# Reading an antibody interface with a glutaredoxin family protein

The target, a glutaredoxin family protein or one domain of it: MKERMETTKVPGENKKHRVLMYAISTCPWCKKAKKFLIDNNIEYEYIDIDLCDEEDQQKIRKDILMRGRQLIYPMIIIDEKIYSNPHEDELMAALES

The starting antibody Fv: VH: QVQLVQSGAEVKKPGASVKVSCKASGYTFTDYIMHWVRQAPGQGLEWIGYIIPVIGNTYYNQKFKNRVTMTRDTSTSTAYMELSRLRSEDTAVYYCARDDFDIDDESTSFDIWGQGTTLTVSS VL: DIQMTQSPSSLSASVGDRVTITCKASQSSSSIYDDGLNWYQQKPGKAPKLLIYADSTLQSGVPSRFSGSGSGTDFTLTISPVQAEDFATYYCQQYDDRVYTFGAGTKLELK

Folding the sequences together gives this model.
Amino acid sequence: MKERMETTKVPGENKKHRVLMYAISTCPWCKKAKKFLIDNNIEYEYIDIDLCDEEDQQKIRKDILMRGRQLIYPMIIIDEKIYSNPHEDELMAALES
Amino acid sequence: QVQLVQSGAEVKKPGASVKVSCKASGYTFTDYIMHWVRQAPGQGLEWIGYIIPVIGNTYYNQKFKNRVTMTRDTSTSTAYMELSRLRSEDTAVYYCARDDFDIDDESTSFDIWGQGTTLTVSS
Amino acid sequence: DIQMTQSPSSLSASVGDRVTITCKASQSSSSIYDDGLNWYQQKPGKAPKLLIYADSTLQSGVPSRFSGSGSGTDFTLTISPVQAEDFATYYCQQYDDRVYTFGAGTKLELK
Repeated sequence: MKERMETTKVPGENKKHRVLMYAISTCPWCKKAKKFLIDNNIEYEYIDIDLCDEEDQQKIRKDILMRGRQLIYPMIIIDEKIYSNPHEDELMAALES
Repeated sequence: QVQLVQSGAEVKKPGASVKVSCKASGYTFTDYIMHWVRQAPGQGLEWIGYIIPVIGNTYYNQKFKNRVTMTRDTSTSTAYMELSRLRSEDTAVYYCARDDFDIDDESTSFDIWGQGTTLTVSS
Repeated sequence: DIQMTQSPSSLSASVGDRVTITCKASQSSSSIYDDGLNWYQQKPGKAPKLLIYADSTLQSGVPSRFSGSGSGTDFTLTISPVQAEDFATYYCQQYDDRVYTFGAGTKLELK
């Protein structure tokens, strides 16, 4: 039984941080956040939660709750810190640090 | 054709609850975010919140967060909004509205609206 | 939260006139989630109808006599020429910081 869920990897020249996004494939804010990361050449990976089975969805929900965050998508994890539906300024500050 | 059909008018007393339904047809219900908006008599439009039908996630305007619950049934393509602890100022027409994402403009808008459900709250 | 100031609150026009309605945001959105500004038409007893999204893009089926313009904090809906069916209330709408905000509305009345 695999412990790690499959992610979609998106290449980018900026590899300074480990970036993982929990997204919903039909969510406009998630689509805009993905575009933002691509436009800024950020290497990242994502999981479209709505395309996962229930077991994987529960694992993701548990991970978010253990990090003490609300379920507001997209959720972006940068080096172990989670950002729920972050504003551009917050996201840029995290990615630049 | 694409449409949203809402449940009928409701008359309630203060302190009660109301649950309004919004049935989608003519499109894939789980592909679009559903919003709820209300309009008091003679007043403008006020956004209440949304639900993401594919996963059931919700987000509410802070004004309503302690009194509103949005749910959906994907098997019937129906969204629901429940408002509790009703007050006279909750008297309004309540609309559901589909949020459509335009890929070319990378923008969203409420492109399809239900016909509205009139709620009257009076003693 | 963004505040949307819509003006005028009402105006009178004749069929054939050129009408301009403005919407001003209290601040410009620089969010990656910025959706632009939307315009809706509402007739008495009816649901709102989308006219324009992304500042200036006409919704399918909307006549070209409607146009939207502006950016940043200042937006304009223009109707030229006004037709009999255009007497209604018009609302702007913008998304910012997880909140959807409508303007208070502009009622267009027959002169």

The site includes a helical stretch of the target carrying P28, W29, K31, K32, A33 and F36. Around it lie a patch formed by I24, I49 and D50, the loop from L71 to P74, and the segment from S84 to E88. Antibody residues are marked VH or VL, and unmarked residues belong to the target. Numbering runs sequentially along each chain and follows no antibody convention.

All structures and binding effects here, however plausible, are computed and not measured. Each mutant is built on and compared with the working design, the best one so far.

## VH F101I

Q: VH F101, in CDR-H3, rests against P28 and K31. What happens with isoleucine in its place?

A: Predicted affinity is far lower, and the starting design stays. The mutant has no reliable modelled pose, but a plausible inference is that a branched side chain cannot reproduce the broad contact of a flat ring with proline and the lysine stalk.

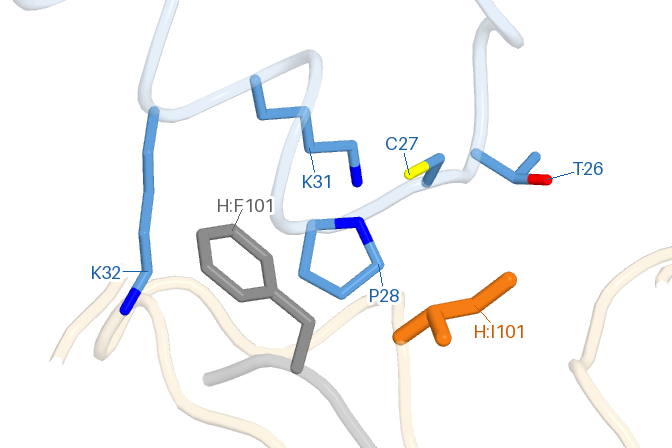
VH F101I beside P28, K31 and K32, with the old side chain gray, the new one orange and target residues blue. Here and below, any dashes link polar atoms that lie close in one sampled model; the text goes by what most predictions agree on, which may be fewer bonds.

## VL I32V/Y33F

Q: In CDR-L1, VL I32 touches A33, F36 and E88. VL Y33 lies against W29, P74, N85 and P86, and hydrogen-bonds to K32 and the P86 backbone. What follows from trimming both?

A: The pair is predicted to be strongly deleterious. No dependable complex emerges. Valine removes a carbon from a largely nonpolar contact and phenylalanine removes a hydroxyl, but this mutant cannot tell us which loss matters.

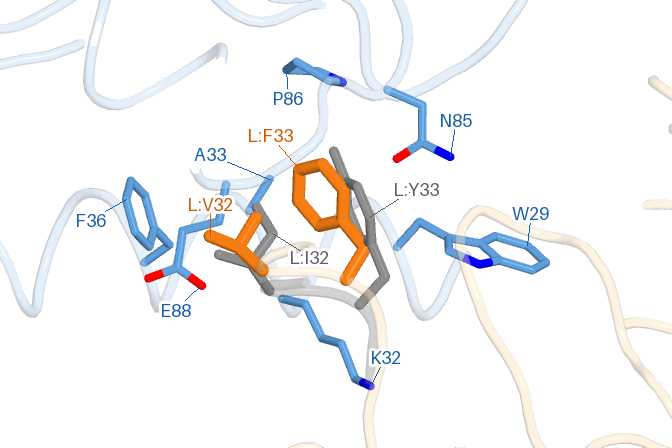
VL I32V/Y33F among W29, K32, A33, F36, P86 and E88.

## VH V54L

Q: VH V54, in CDR-H2, sits against D50. How does leucine, one carbon larger, compare?

A: It ranks far worse, and its placement on the target is uncertain. Both residues are hydrophobic, so shape is the likely issue: leucine reaches farther and may not fit beside D50.

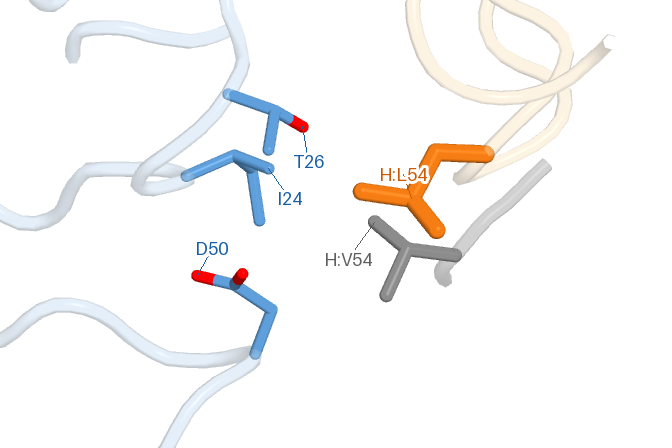
VH V54L with I24, T26 and D50.

## VH I103E

Q: VH I103, in CDR-H3, makes no lasting contact with the target. Does a glutamate here change anything?

A: The replacement is predicted to be beneficial and enters the working design. VH E103 forms a salt bridge with K31. The gain probably comes from exchanging an idle hydrophobic group for a charge that complements this lysine-rich helix.

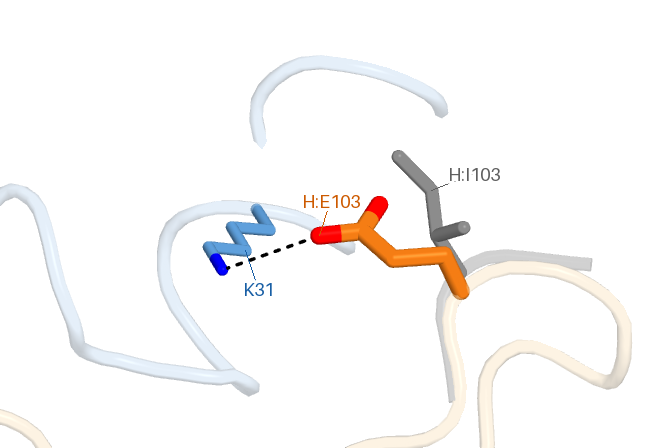
VH I103E next to K31.

## VH Y50F/T108D

Q: VH Y50 contacts W29, and VH T108 contacts P28. What if the first loses its hydroxyl and the second becomes an acid?

A: The modelled interface deteriorates sharply. Both contacts persist and VH D108 adds a salt bridge to K32, while VH I55 loses a contact with Y73. These changes do not readily explain so large a drop. Stripping water from a carboxylate beside P28 may be costly, but neither replacement is tested alone.

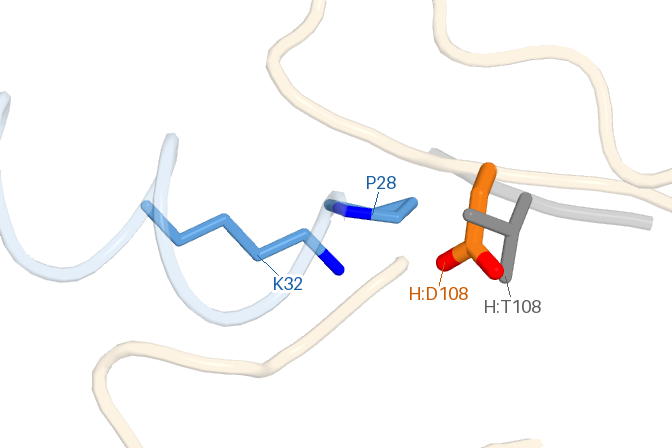
VH T108D with P28 and K32.

## VH Y59M / VL I32T

Q: VH Y59 leans on I72, and VL I32 on A33, F36 and E88. How do methionine and threonine fare, respectively?

A: This mutant underperforms badly in silico. VH M59 still reaches I72, but VL T32 trades its packing for a backbone hydrogen bond to E88. Nearby, VL S31 gains a bond to E88, and VL Y33 shifts from W29 and N85 toward K32 and A33. Lost nonpolar contact in CDR-L1 is a likely cause, although the methionine may contribute.

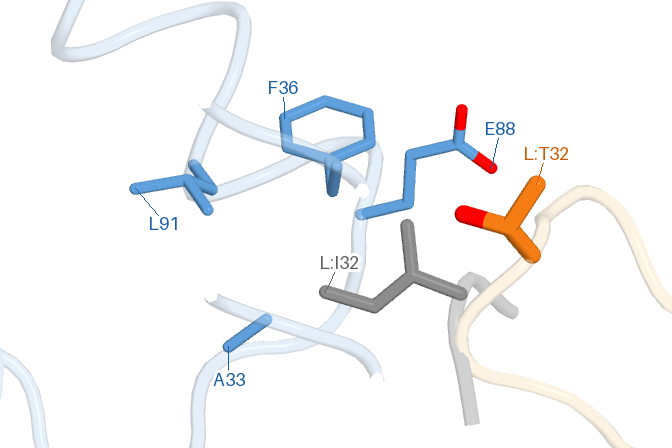
VL I32T near A33, F36, E88 and L91.

## VH Y50V/N57F

Q: VH Y50 touches W29, while VH N57 touches Y73 and hydrogen-bonds to the L71 backbone. What comes of removing one ring and adding another?

A: The combination is predicted to be neutral and is not carried forward. VH V50 loses steady contact, whereas VH F57 lies against I24, I72 and Y73. W29 also loses VH I33 and VL Y100 as partners and gains VH Y59. The new packing may roughly offset the losses.

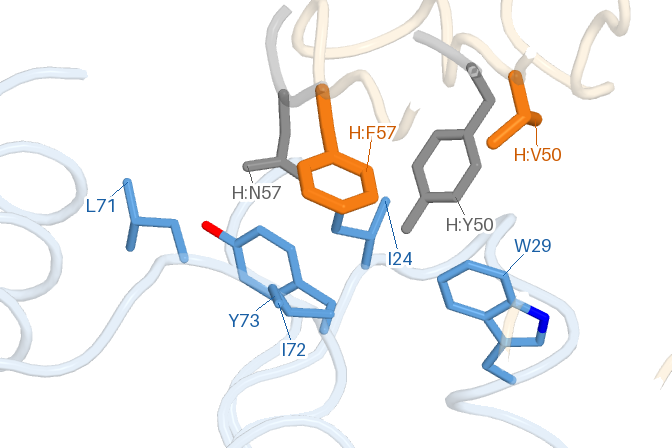
VH Y50V/N57F with I24, W29, L71, I72 and Y73.

## VH D99G / VL S31N

Q: VH D99 has no stable target contact, and VL S31 only grazes H87 and E88. What do glycine and asparagine do in their places?

A: Predicted affinity is higher, and both join VH I103E in the working design. VL N31 rests on H87 and hydrogen-bonds to it, perhaps because an amide reaches farther than a serine hydroxyl. VH G99 stays off the target, yet it could help by removing a charge or freeing CDR-H3, so the credit belongs to the pair.

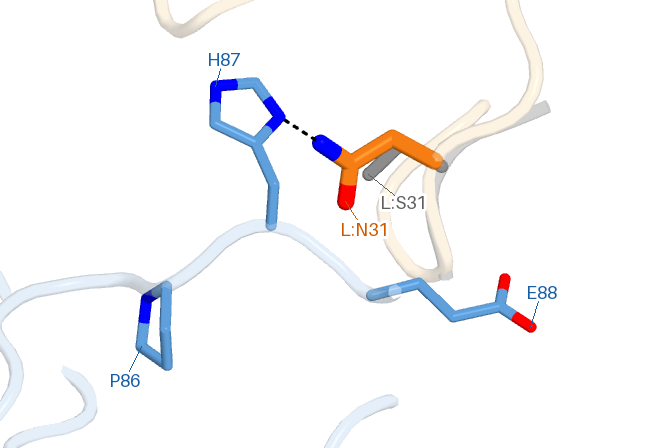
VL S31N beside P86, H87 and E88.

## VL R98N

Q: VL R98, in CDR-L3, touches I72 and N85, with hydrogen bonds to the N85 side chain and the backbones of S84 and N85. What is the effect of asparagine?

A: The mutant ranks about the same, and arginine stays. VL N98 still touches and bonds to N85, and VL Y33 gains a bond to that residue. Arginine's length and charge seem dispensable when other polar contacts take over.

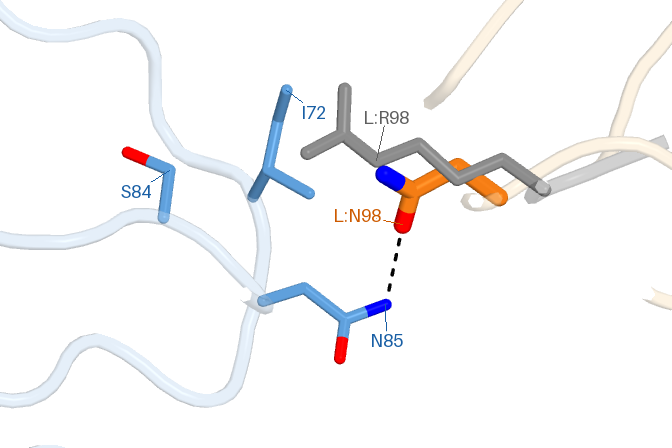
VL R98N with I72, S84 and N85.

## VH I55Y

Q: VH I55, in CDR-H2, meets I24 in the working design. How does tyrosine perform there?

A: It is predicted to be highly deleterious, and no trustworthy binding arrangement is found. The surface by I24 may suit a compact aliphatic group and leave too little room for a long, rigid ring.

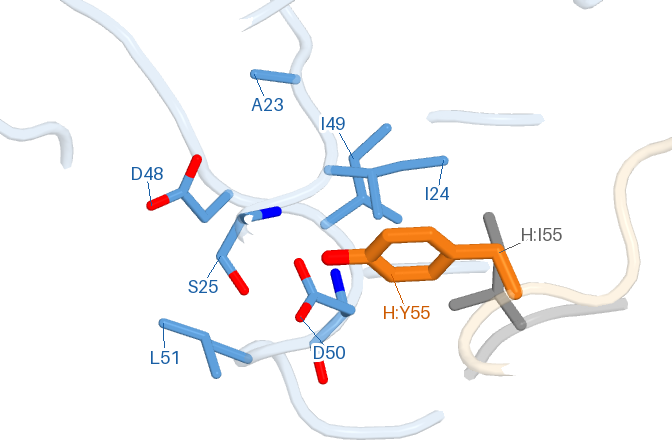
VH I55Y laid onto the earlier design's pose, near I24, I49 and D50.

## VL I32N/D35N

Q: VL I32 covers A33, F36 and E88, and VL D35 forms a salt bridge with K32. Suppose both become asparagine?

A: The mutant ranks far worse, with no well-defined pose to inspect. Chemistry suggests two possible costs: a polar amide facing a mostly nonpolar patch, and the loss of a countercharge for K32.

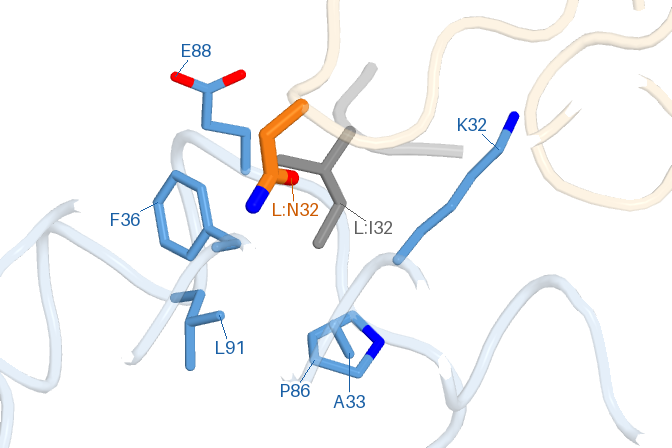
VL I32N laid onto the earlier design's pose, with K32, A33, F36 and E88.

## VH F101N / VL D35Q

Q: VH F101 now lies across P28, K31 and K32, and VL D35 pairs with K32. What results from an amide at each position?

A: Predicted affinity is lower. VH N101 hydrogen-bonds to K31 and the T26 backbone, and VL Q35 touches K32 without a salt bridge. The bridge from VH E103 to K31 also disappears, along with some packing on I24 and K35. The new hydrogen bonds apparently do not repay the lost packing and charge pairing.

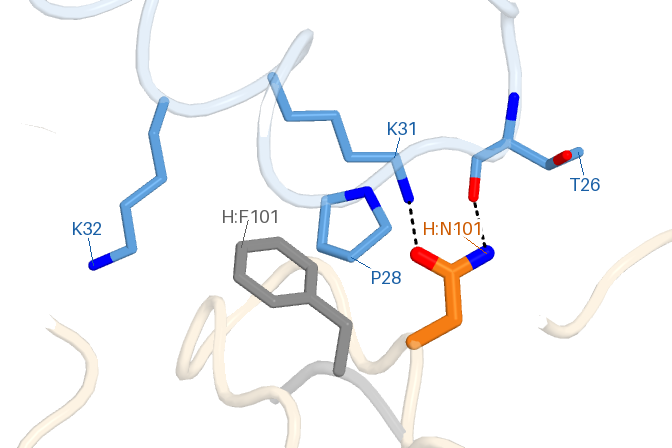
VH F101N among T26, P28, K31 and K32.

## VL D97L

Q: In the working design, VL D97 of CDR-L3 touches H87 and hydrogen-bonds to it. How does leucine compare?

A: It underperforms by a wide margin in silico and cannot be placed with confidence. Leucine branches much as aspartate does but has neither charge nor hydrogen-bonding groups on its side chain, which suggests that polarity matters here.

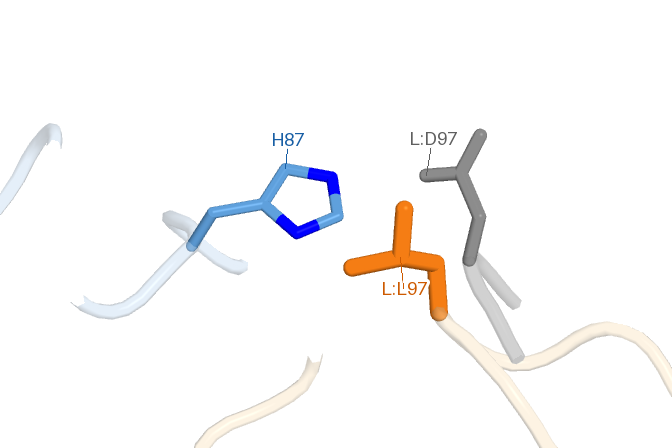
VL D97L laid onto the earlier design's pose, beside H87.

## VL D34N/Y100L

Q: VL D34 bonds to K32 through its backbone, and VL Y100 sits against W29. What happens with asparagine at the first position and leucine at the second?

A: The modelled interface deteriorates greatly. VL N34 keeps the backbone bond, but VL L100 no longer holds W29. Hydrogen bonds from VL Y33 to K32 and from VL R98 to N85 are lost too. Less aromatic contact with W29, less negative charge near K32, or both could be responsible.

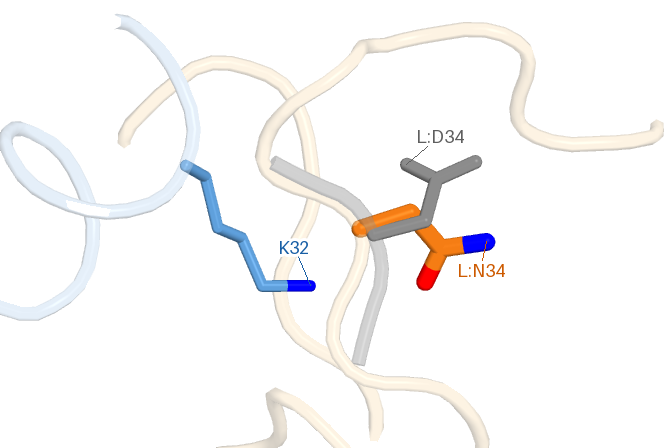
VL D34N next to K32.

## VL I32N/D97Y

Q: VL I32 contacts A33, F36 and E88, while VL D97 bonds to H87. Where does a mutant with asparagine and tyrosine at these positions rank?

A: It ranks far worse and yields no convincing complex. This fits the earlier mutants at both positions, which hint at a need for nonpolar bulk at VL 32 and a small polar group at VL 97, though their shares cannot be separated.

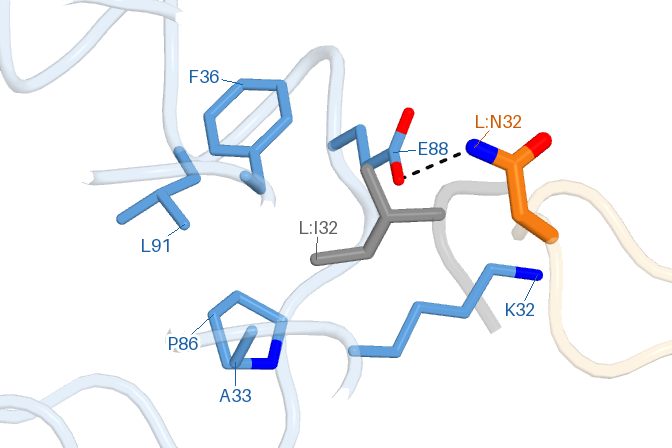
VL I32N with A33, F36, P86, E88 and L91.

## VH T30H / VL Y33F

Q: VH T30, in CDR-H1, just brushes T26. VL Y33 contacts W29, P74, N85 and P86, with hydrogen bonds to K32 and the P86 backbone. What do histidine and phenylalanine bring?

A: The pair outperforms the working design in silico, and both are kept. VH H30 remains at the fringe of T26. VL F33 gives up the P86 bond and the N85 contact, keeps the rest and adds A33. VL S30 gains bonds to H87 and E88, and VL N31 to the N85 backbone, while VL D97 leaves H87 and VL R98 loses its bond to that backbone.

Removing the hydroxyl may let CDR-L1 settle differently, although a role for the histidine cannot be excluded. The result also casts suspicion on the valine in VL I32V/Y33F, bearing in mind that the backgrounds differ.

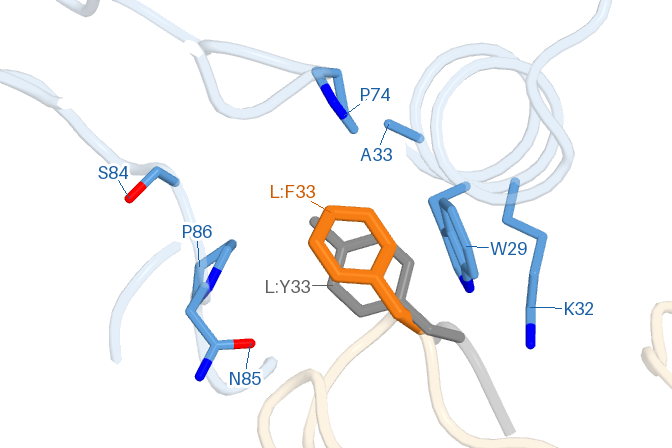
VL Y33F among W29, K32, A33, P74, N85 and P86.

## VL D35N

Q: VL D35 still forms its salt bridge with K32. What does asparagine, nearly identical in shape, do on its own?

A: Predicted affinity is much lower. VL N35 scarcely reaches K32, and the recently gained backbone bonds to E88 from VL S30 and to N85 from VL N31 vanish, despite new contacts from VL I32 and VL F33. This single replacement suggests that the charge both holds K32 and helps position the loop.

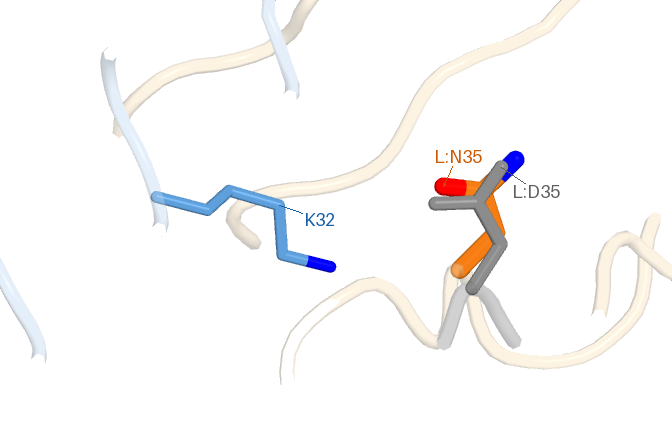
VL D35N beside K32.

## VH I55S/F101Y

Q: VH I55 now touches I24, I49, D50 and Q57, and VH F101 touches P28, K31 and K32. How do serine and tyrosine fare?

A: Together they are predicted to be severely deleterious, and the pose is unresolved. Serine probably leaves the patch around I24 uncovered, while the tyrosine hydroxyl may crowd the helix. Either could account for the result.

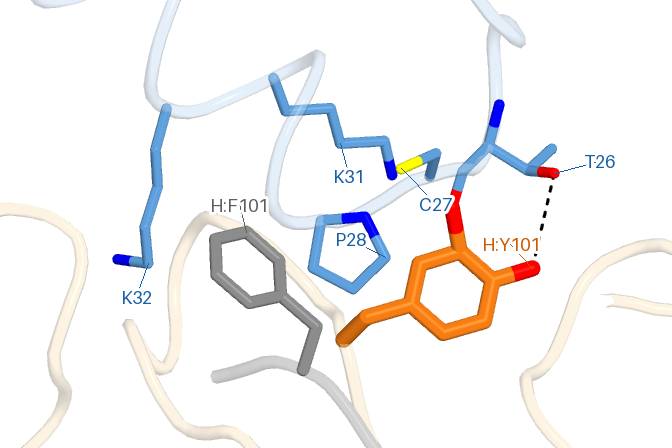
VH F101Y near T26, C27, P28, K31 and K32.

## The resulting design

The best design of the series carries VH T30H/D99G/I103E and VL S31N/Y33F. It ranks far better than the start, and its interface is modelled with confidence.

Its sequence: VH: QVQLVQSGAEVKKPGASVKVSCKASGYTFHDYIMHWVRQAPGQGLEWIGYIIPVIGNTYYNQKFKNRVTMTRDTSTSTAYMELSRLRSEDTAVYYCARGDFDEDDESTSFDIWGQGTTLTVSS VL: DIQMTQSPSSLSASVGDRVTITCKASQSSSNIFDDGLNWYQQKPGKAPKLLIYADSTLQSGVPSRFSGSGSGTDFTLTISPVQAEDFATYYCQQYDDRVYTFGAGTKLELK

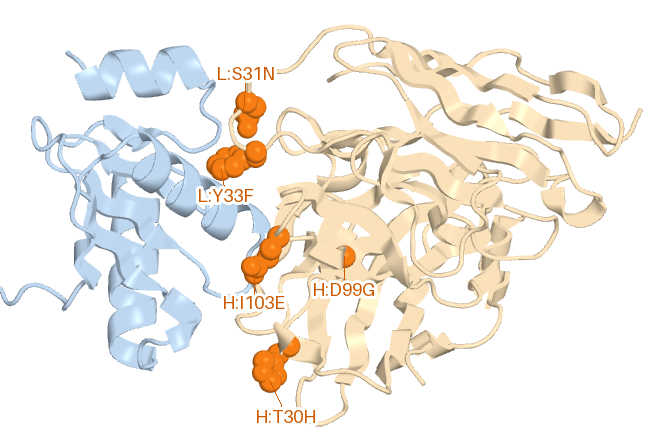
The whole final complex, with the target pale blue, the antibody pale orange and side chains that differ from the start as orange spheres.

## What this target wants from a binder

Along the lysine-rich helix, the predictions favor well-placed acids. VL D35 opposite K32 is the clearest case, and VH E106 pairs with K35. Glutamate is also favored at VH 103, although its bridge to K31 is not among the final model's steady contacts.

For packing, they favor phenylalanine at VH 101 over P28, isoleucine at VL 32 against A33 and F36, and the compact VH V54 and VH I55 by D50 and I24. Aromatic rings from VH Y50, VL F33, VL Y95 and VL Y100 surround W29. Toward S84 to E88, the preference is for polar partners such as VL S30, VL N31 and VL D97, with either arginine or asparagine at VL 98.

The predictions argue against neutralizing VL D35, making VL 97 hydrophobic, enlarging VH 54 or VH 55, and removing the ring at VH 101. Smaller or polar residues at VL 32 also look unfavorable, though that evidence comes only from paired replacements. An added hydrogen bond or salt bridge does not by itself raise predicted affinity, and must be weighed against the packing and charge pairs it displaces.